# Substitutions in a nanobody against a bacterial FeS cluster biogenesis domain-containing protein

Target sequence: MNLFEITDEAKNQIEKLLKKNPGKYAVSLAVNGGGCAGFKYEWGFADTKESIAGGDHIEDWQTGRFVVDEVSMMYIAGTKIDFVEETFGSQFEISNPNSKASCGCGESFGV

Starting nanobody: QVQLVESGGGLVQAGGSLRLSCAASGSISSDDPMGWYRQAPGKQRELVAAIIGPDFPAYADSVKGRFTISRDNAKNTVYLQMNSLKPGDTAVYYCNLLQPTRDGIESYWGQGTQVTVSS

Structure prediction before any mutation:
Amino acid sequence: MNLFEITDEAKNQIEKLLKKNPGKYAVSLAVNGGGCAGFKYEWGFADTKESIAGGDHIEDWQTGRFVVDEVSMMYIAGTKIDFVEETFGSQFEISNPNSKASCGCGESFGV
Amino acid sequence: QVQLVESGGGLVQAGGSLRLSCAASGSISSDDPMGWYRQAPGKQRELVAAIIGPDFPAYADSVKGRFTISRDNAKNTVYLQMNSLKPGDTAVYYCNLLQPTRDGIESYWGQGTQVTVSS
Repeated sequence: MNLFEITDEAKNQIEKLLKKNPGKYAVSLAVNGGGCAGFKYEWGFADTKESIAGGDHIEDWQTGRFVVDEVSMMYIAGTKIDFVEETFGSQFEISNPNSKASCGCGESFGV
Repeated sequence: QVQLVESGGGLVQAGGSLRLSCAASGSISSDDPMGWYRQAPGKQRELVAAIIGPDFPAYADSVKGRFTISRDNAKNTVYLQMNSLKPGDTAVYYCNLLQPTRDGIESYWGQGTQVTVSS
């Protein structure tokens, strides 16, 4: 059951990250305190399948795996996760035009 | 600090409706995200609907168009109106409230309320 959109571009980048990091099981996304809206998105890896908690949300499309922390799903709901390539940098981009929660999304916004 | 009490669950026939309530008490703000998760027997708990800040609802695809989340800030209560219920909606429904802090995100859960949809 998906509460968010993840683009083909974002899926492709997740596959590349896992291929480049074969000791990692999945790309992870969590929300922590801080940022301009009081929270920020934090990207990382899940090292093993066993490190993923039972309530965490897992997307597995065989060539890639993506996990979101269970309570972080409340901030991911309704968003679109994309990957944007620019001349001097590339980054994941999380957008939701109807939410203050999207402020400070990814490195593109800083904070 | 924050306590959440769910109510409104029960047994209902397929196609029927139920309205869940989650009353929040303690040190809370109307800007604190609230939502409903559900856990069916033998399955992982999953987010069903969230209301993030004022009037910004989001829904799982499996319930979109059938469920409506709303918030009454005067009562510090969030509701889940569940229409056109299916046997697959049978689960314990949990209310969750999040509070951002300097050290992270605090998460508060209710005790859960059982929803059973019979065919």

The site centred on the target's helical stretch from Glu70 to Tyr75. Target Met74 lay among nanobody Tyr37, Leu47, Ile52, Asn96 and Leu98, while target Glu70 formed a salt bridge with framework Arg45. Numbering is sequential along each chain and follows no antibody scheme.

All structures were computed, and each outcome reflects a prediction model's assessment of the interface rather than a measurement. Every variant was made from the incumbent, the best design so far. Substituted residues belong to the nanobody, and their contact partners to the target.

## Phe56Asn

Phe56 in CDR2 rested against target Asn96 and Asn98. With asparagine, predicted binding was essentially unchanged, and the starting design stayed. Asn56 only grazed those residues and Ser99, suggesting that the ring contributed little.

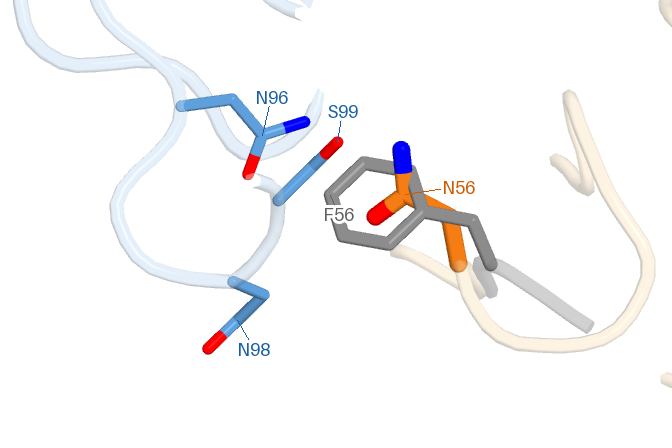
Phe56Asn, with the old side chain gray, the new one orange, and target Asn96, Asn98 and Ser99 blue. Dashes in these pictures mark polar contacts in a single prediction; the discussion ignores those that don't recur across predictions.

## Leu98Gly

Leu98 in CDR3 lay against target Val71, Met74 and Tyr75. The variant ranked higher and became the incumbent. Glycine itself made little contact, but nanobody Pro33 and Ala50 now reached Met74, and Pro100 reached Phe39. Removing bulk probably let neighbouring residues settle against the target.

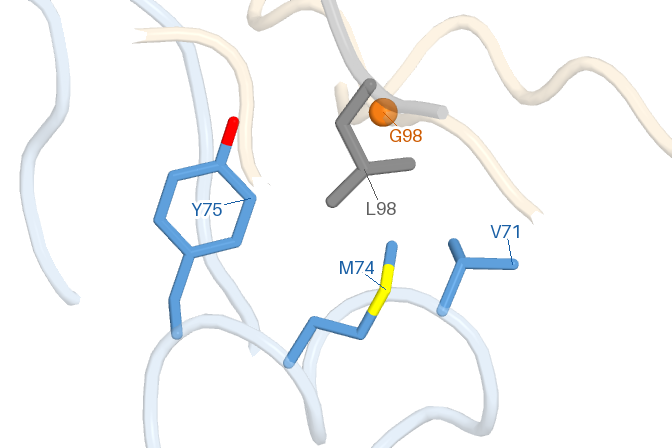
Leu98Gly beside target Val71, Met74 and Tyr75.

## Ile52Lys/Phe56Asn/Gly98Ala/Pro100Glu

Ile52 in CDR2 and Gly98 skimmed target Met74, Phe56 met Asn98 and Ser99, and Pro100 in CDR3 met Phe39 and Tyr75. The ranking hardly moved, so the incumbent remained. Asn56 hydrogen-bonded to target Asn96, Ala98 pressed against the helix and Glu100 added Gly38. Nanobody Leu47 and Ala50 lost Met74, however, perhaps cancelling the gains.

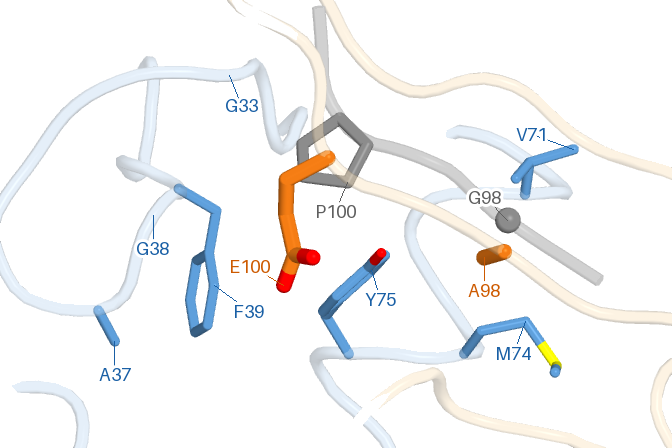
Pro100Glu and Gly98Ala near target Gly38, Phe39, Met74 and Tyr75.

## Ile28Val/Ile52Arg/Phe56Asn/Asp103Arg

Ile28 in CDR1 had no stable partner, Ile52 brushed target Met74, Phe56 met Asn98 and Ser99, and Asp103 in CDR3 brushed Asn32. Predicted binding was about the same, and nothing was retained. Arg52 hydrogen-bonded to the backbone of Met74 and Ala77, and Asn56 to Asn96. These bonds may merely have repaid the cost of displacing water.

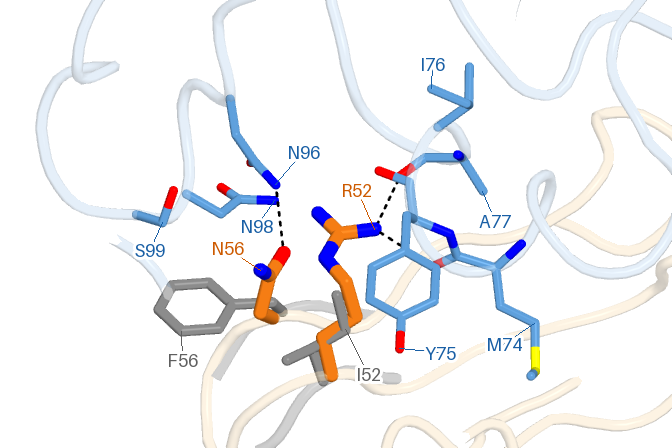
Ile52Arg and Phe56Asn with target Met74, Ala77 and Asn96.

## Phe56Asn on the Gly98 background

Phe56, still against target Asn98 and Ser99, was again replaced alone. The variant ranked level with the incumbent, which stayed. Asn56 kept the Asn98 contact, again suggesting that this target loop did not need an aromatic partner.

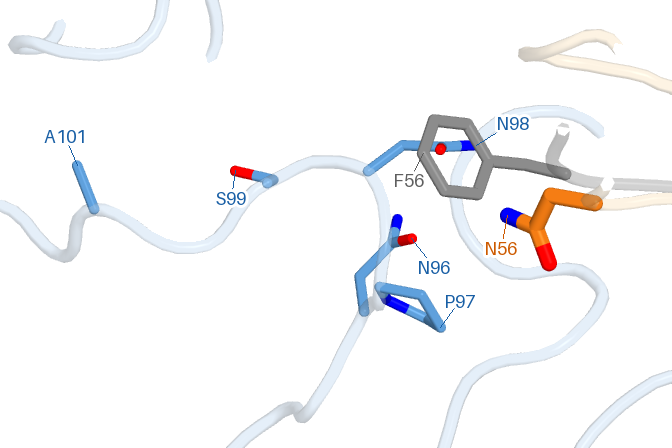
Phe56Asn near target Asn96, Asn98 and Ser99.

## Leu97Ile/Gly98Leu/Arg102Tyr/Asp103Ser

Within CDR3, Leu97 and Gly98 lightly touched target Met74, as Arg102 and Asp103 did Asn32. The modelled interface deteriorated, and the variant was dropped. Tyr102 and Ser103 found no lasting partners. Leu98 regained its helix contacts, while Pro33 lost Met74 and Pro100 lost Phe39. This fitted the idea that leucine obstructed its neighbours, although the other substitutions could have contributed.

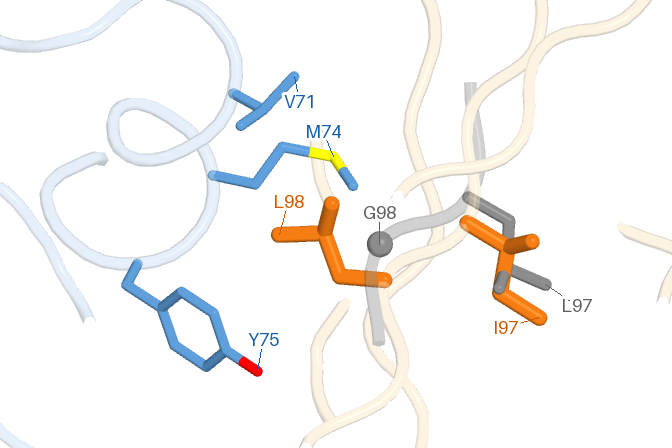
Gly98Leu and Leu97Ile beside target Val71, Met74 and Tyr75.

## Gly35Asn/Ala58Pro/Arg102Gly/Asp103Ile

Gly35 in CDR1 grazed target Met74, Ala58 in CDR2 sat against Ala77, and Arg102 and Asp103 skimmed Asn32. Predicted binding was greatly reduced, leaving the incumbent in place. Pro58 kept Ala77, and Asn35 contacted Met74 while framework Tyr37 and Leu47 lost it. Crowding around the methionine or backbone strain from proline were plausible causes.

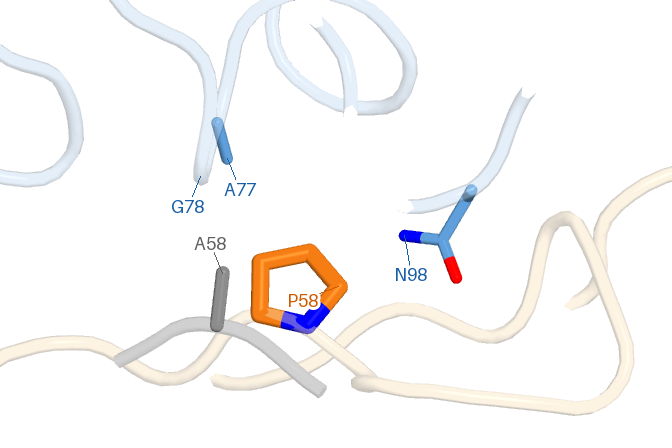
Ala58Pro with target Ala77, Gly78 and Asn98.

## Phe56Ile/Asn96Arg/Leu97Pro/Gly104Leu

Phe56 touched target Asn98 and Ser99. In CDR3, Asn96 and, faintly, Leu97 met Met74, while the Gly104 backbone hydrogen-bonded to Asn32. This variant ranked lower and was discarded. Arg96 added Val71, but Leu104 had no steady contact and Thr101 lost its backbone bond to Gly33. Together, the substitutions may have distorted CDR3.

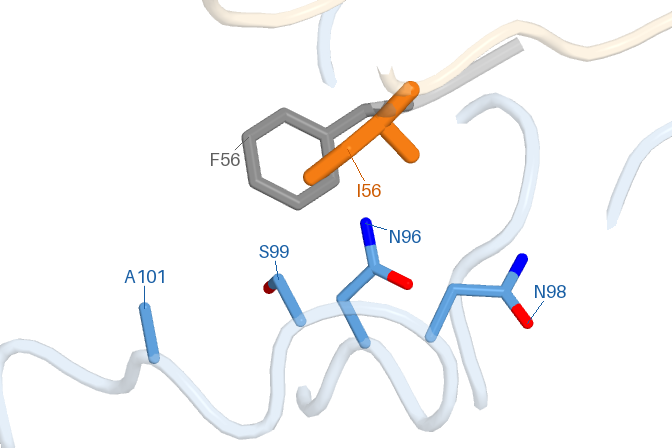
Phe56Ile near target Asn96, Asn98 and Ser99.

## Ile52Arg/Phe56Asn/Thr101Arg/Gly104Asp

Ile52 brushed target Met74, and Phe56 met Asn98 and Ser99. In CDR3, the backbones of Thr101 and Gly104 bonded to Gly33 and Asn32, respectively. Predicted binding improved, and all four substitutions were carried forward.

Arg52 lay against Tyr75 and hydrogen-bonded to the backbone of Met74 and Ala77, a natural role for its donor-rich guanidinium group. Arg101 preserved the Gly33 bond, while Asn56 and Asp104 made only glancing contacts. Because Arg52 and Asn56 had already appeared in a neutral variant, the accompanying substitutions probably mattered, though the contacts did not show how.

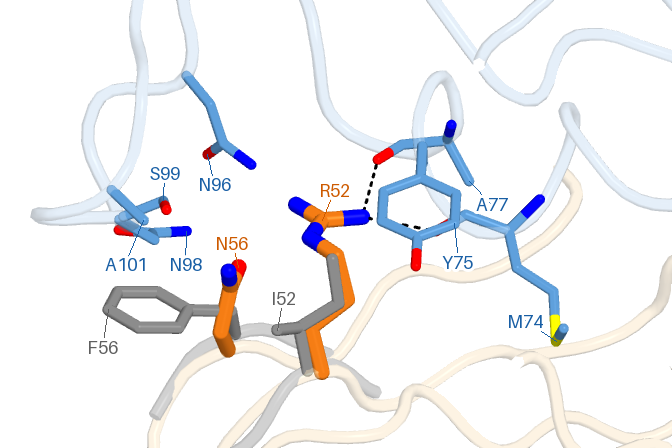
Ile52Arg and Phe56Asn with target Met74, Tyr75, Ala77 and Asn98.

## Pro33Ile/Met34Lys/Asp55Tyr/Tyr59Asn

In CDR1, Pro33 rested on target Met74 and Tyr75, and Met34 grazed Met74. In CDR2, Asp55 skimmed Asn98, and Tyr59 skimmed Asn2 and Leu3. The variant ranked far lower and was dropped. Its nearly identical contacts offered no explanation. Position 34 usually faces the nanobody core, where lysine would be unfavourable, and losing proline may also have loosened CDR1.

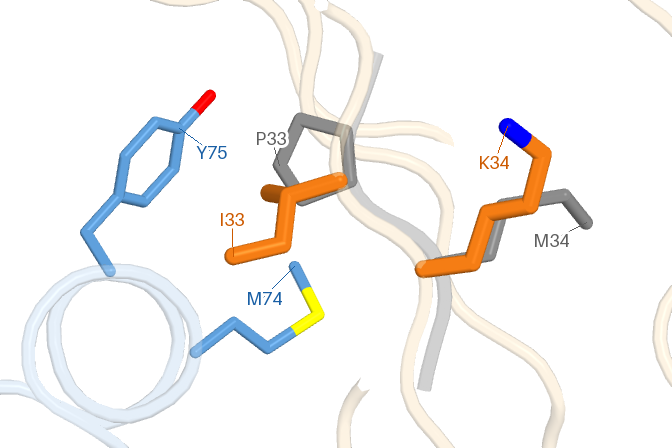
Pro33Ile and Met34Lys beside target Met74 and Tyr75.

## Ala58Tyr

Ala58 sat against target Ala77. This substitution alone sharply reduced predicted binding and was not kept. Tyr58 reached Ala77 and Gly78, while framework Asp61 lost Asn2. The ring was probably too large for a close approach that suited a methyl group.

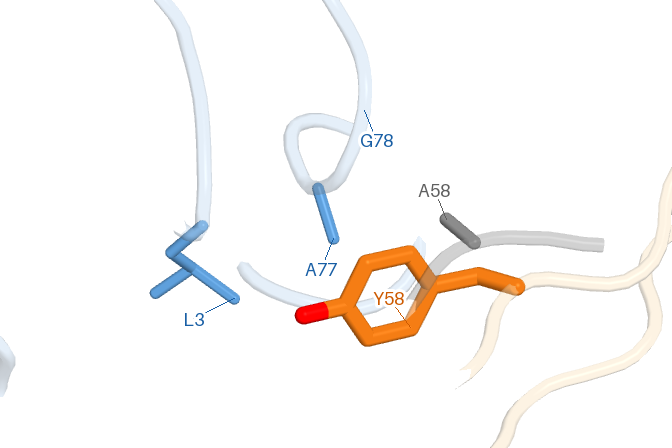
Ala58Tyr with target Leu3, Ala77 and Gly78.

## Asp55Ser/Tyr59Phe/Pro100Thr/Ser107Met

Asp55 lightly touched target Asn98, Tyr59 brushed the N-terminus, and Pro100 grazed Gly33, Gly38 and Tyr75. Ser107 in CDR3 lay against Val71. The modelled interface deteriorated severely, and the incumbent stood. Thr100 hydrogen-bonded to the Gly38 backbone and Met107 reached Met74, but Leu47 lost Met74 and Arg101 lost its Gly33 bond. The new contacts may have displaced more useful ones.

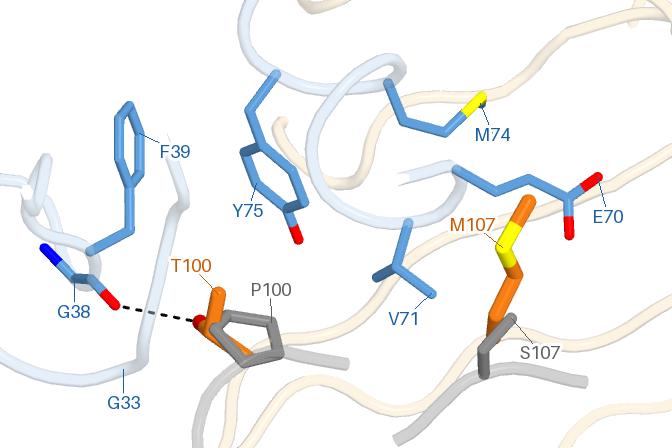
Pro100Thr and Ser107Met near target Gly38, Val71, Met74 and Tyr75.

## Asp32Asn/Tyr59Leu/Pro100Glu/Asp103Lys

Asp32 in CDR1 had no stable partner. Tyr59 skimmed the target's N-terminus, Pro100 grazed Gly33, Gly38 and Tyr75, and Asp103 brushed target Asn32. The modelled interface improved, making this variant the incumbent.

Glu100 lay along Gly38, Phe39 and Tyr75 and hydrogen-bonded to the tyrosine. A backbone bond between Arg102 and Gly34 replaced that between Arg101 and Gly33. Glutamate plausibly suited this aromatic patch by offering both methylene groups and a hydrogen-bond acceptor. It had also appeared in a neutral variant, however, and could not be credited alone.

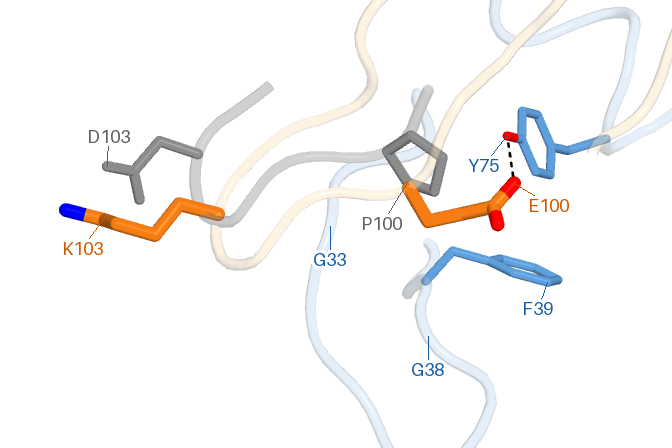
Pro100Glu and Asp103Lys with target Gly33, Gly38, Phe39 and Tyr75.

## Pro33Val

Pro33 contacted target Met74 and Tyr75. With valine the design ranked far lower, so proline stayed. Val33 kept both partners, yet Glu100 lost its hold on Tyr75 and Arg102 its bond to Gly34. Proline's rigid ring may have supported an arrangement on which CDR3 depended.

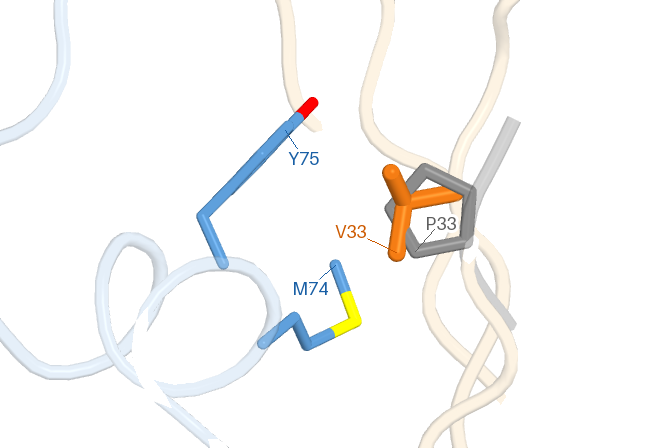
Pro33Val beside target Met74 and Tyr75.

## Pro33Thr/Ala58Leu/Asp104Gly/Ile105Arg

Pro33 met target Met74 and Tyr75, Ala58 met Ala77, and Asp104 grazed Asn32 and Gly33. Ile105 in CDR3 rested against Val31, Asn32 and Tyr75. Predicted binding fell steeply, and the variant was discarded. The nanobody could not be placed reliably, so new contacts were unknown. The earlier single substitutions made positions 33 and 58 likely contributors.

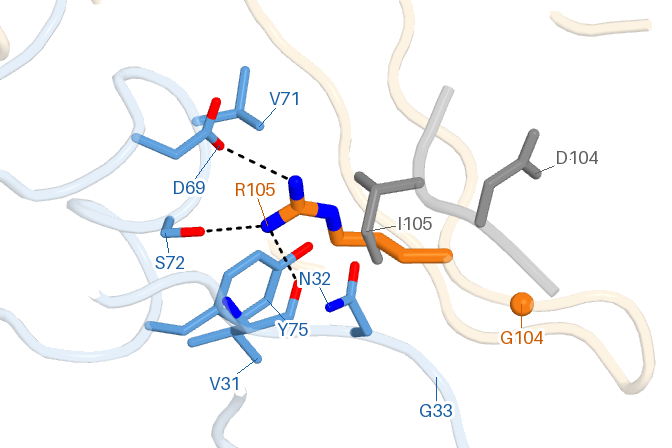
Ile105Arg and Asp104Gly with target Val31, Asn32 and Tyr75.

## Pro33Leu/Gly35Thr/Arg52Gly/Glu100Val

Pro33 and, faintly, Gly35 touched target Met74. Arg52 by now rested against Phe39, and Glu100 bonded to Tyr75. The variant ranked far below the incumbent and was dropped. The nanobody adopted a different pose, with Leu33 against target Val31 and Asn32, and Val100 against Ala30 and Asp69. Changing several interface residues together probably undermined the original fit.

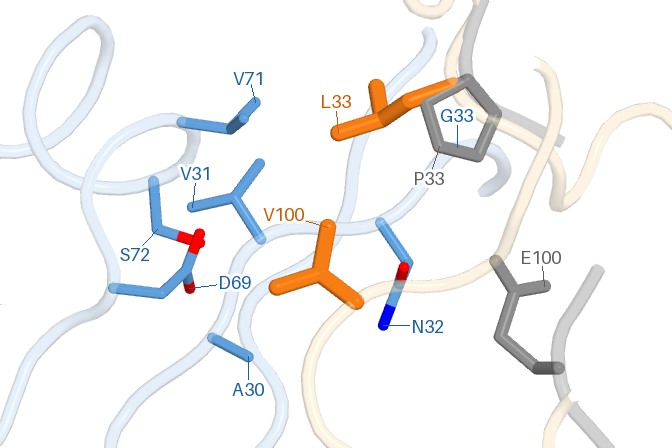
Glu100Val and Pro33Leu near target Ala30, Val31, Asn32 and Asp69, with the old nanobody laid onto the new pose.

## The final design

The best design carried Asp32Asn/Ile52Arg/Phe56Asn/Tyr59Leu/Leu98Gly/Pro100Glu/Thr101Arg/Asp103Lys/Gly104Asp. It ranked far above the start, and its interface was predicted with confidence.

Final sequence: QVQLVESGGGLVQAGGSLRLSCAASGSISSDNPMGWYRQAPGKQRELVAAIRGPDNPALADSVKGRFTISRDNAKNTVYLQMNSLKPGDTAVYYCNLGQERRKDIESYWGQGTQVTVSS

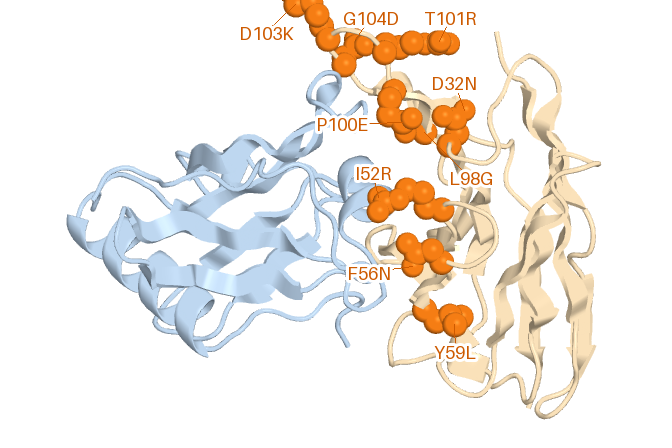
The final complex, with the target pale blue, the nanobody pale orange and side chains that differ from the start as orange spheres.

The predictions favoured a binder that enclosed target Met74 without crowding it, using Pro33, Tyr37, Leu47, Ala50 and Asn96, while Arg45 paired with target Glu70. Single substitutions gave the firmest lessons: glycine over leucine at 98, proline over valine at 33, and alanine over tyrosine at 58. Position 56 accepted either phenylalanine or asparagine.

Around target Phe39 and Tyr75, the favoured design kept hydrophobic Ile105 and added the long, polar Arg52 and Glu100, both supported only in combinations. The predictions argued against replacing Pro33, placing bulky residues at 58 or 98, or assuming that an added contact would improve the interface.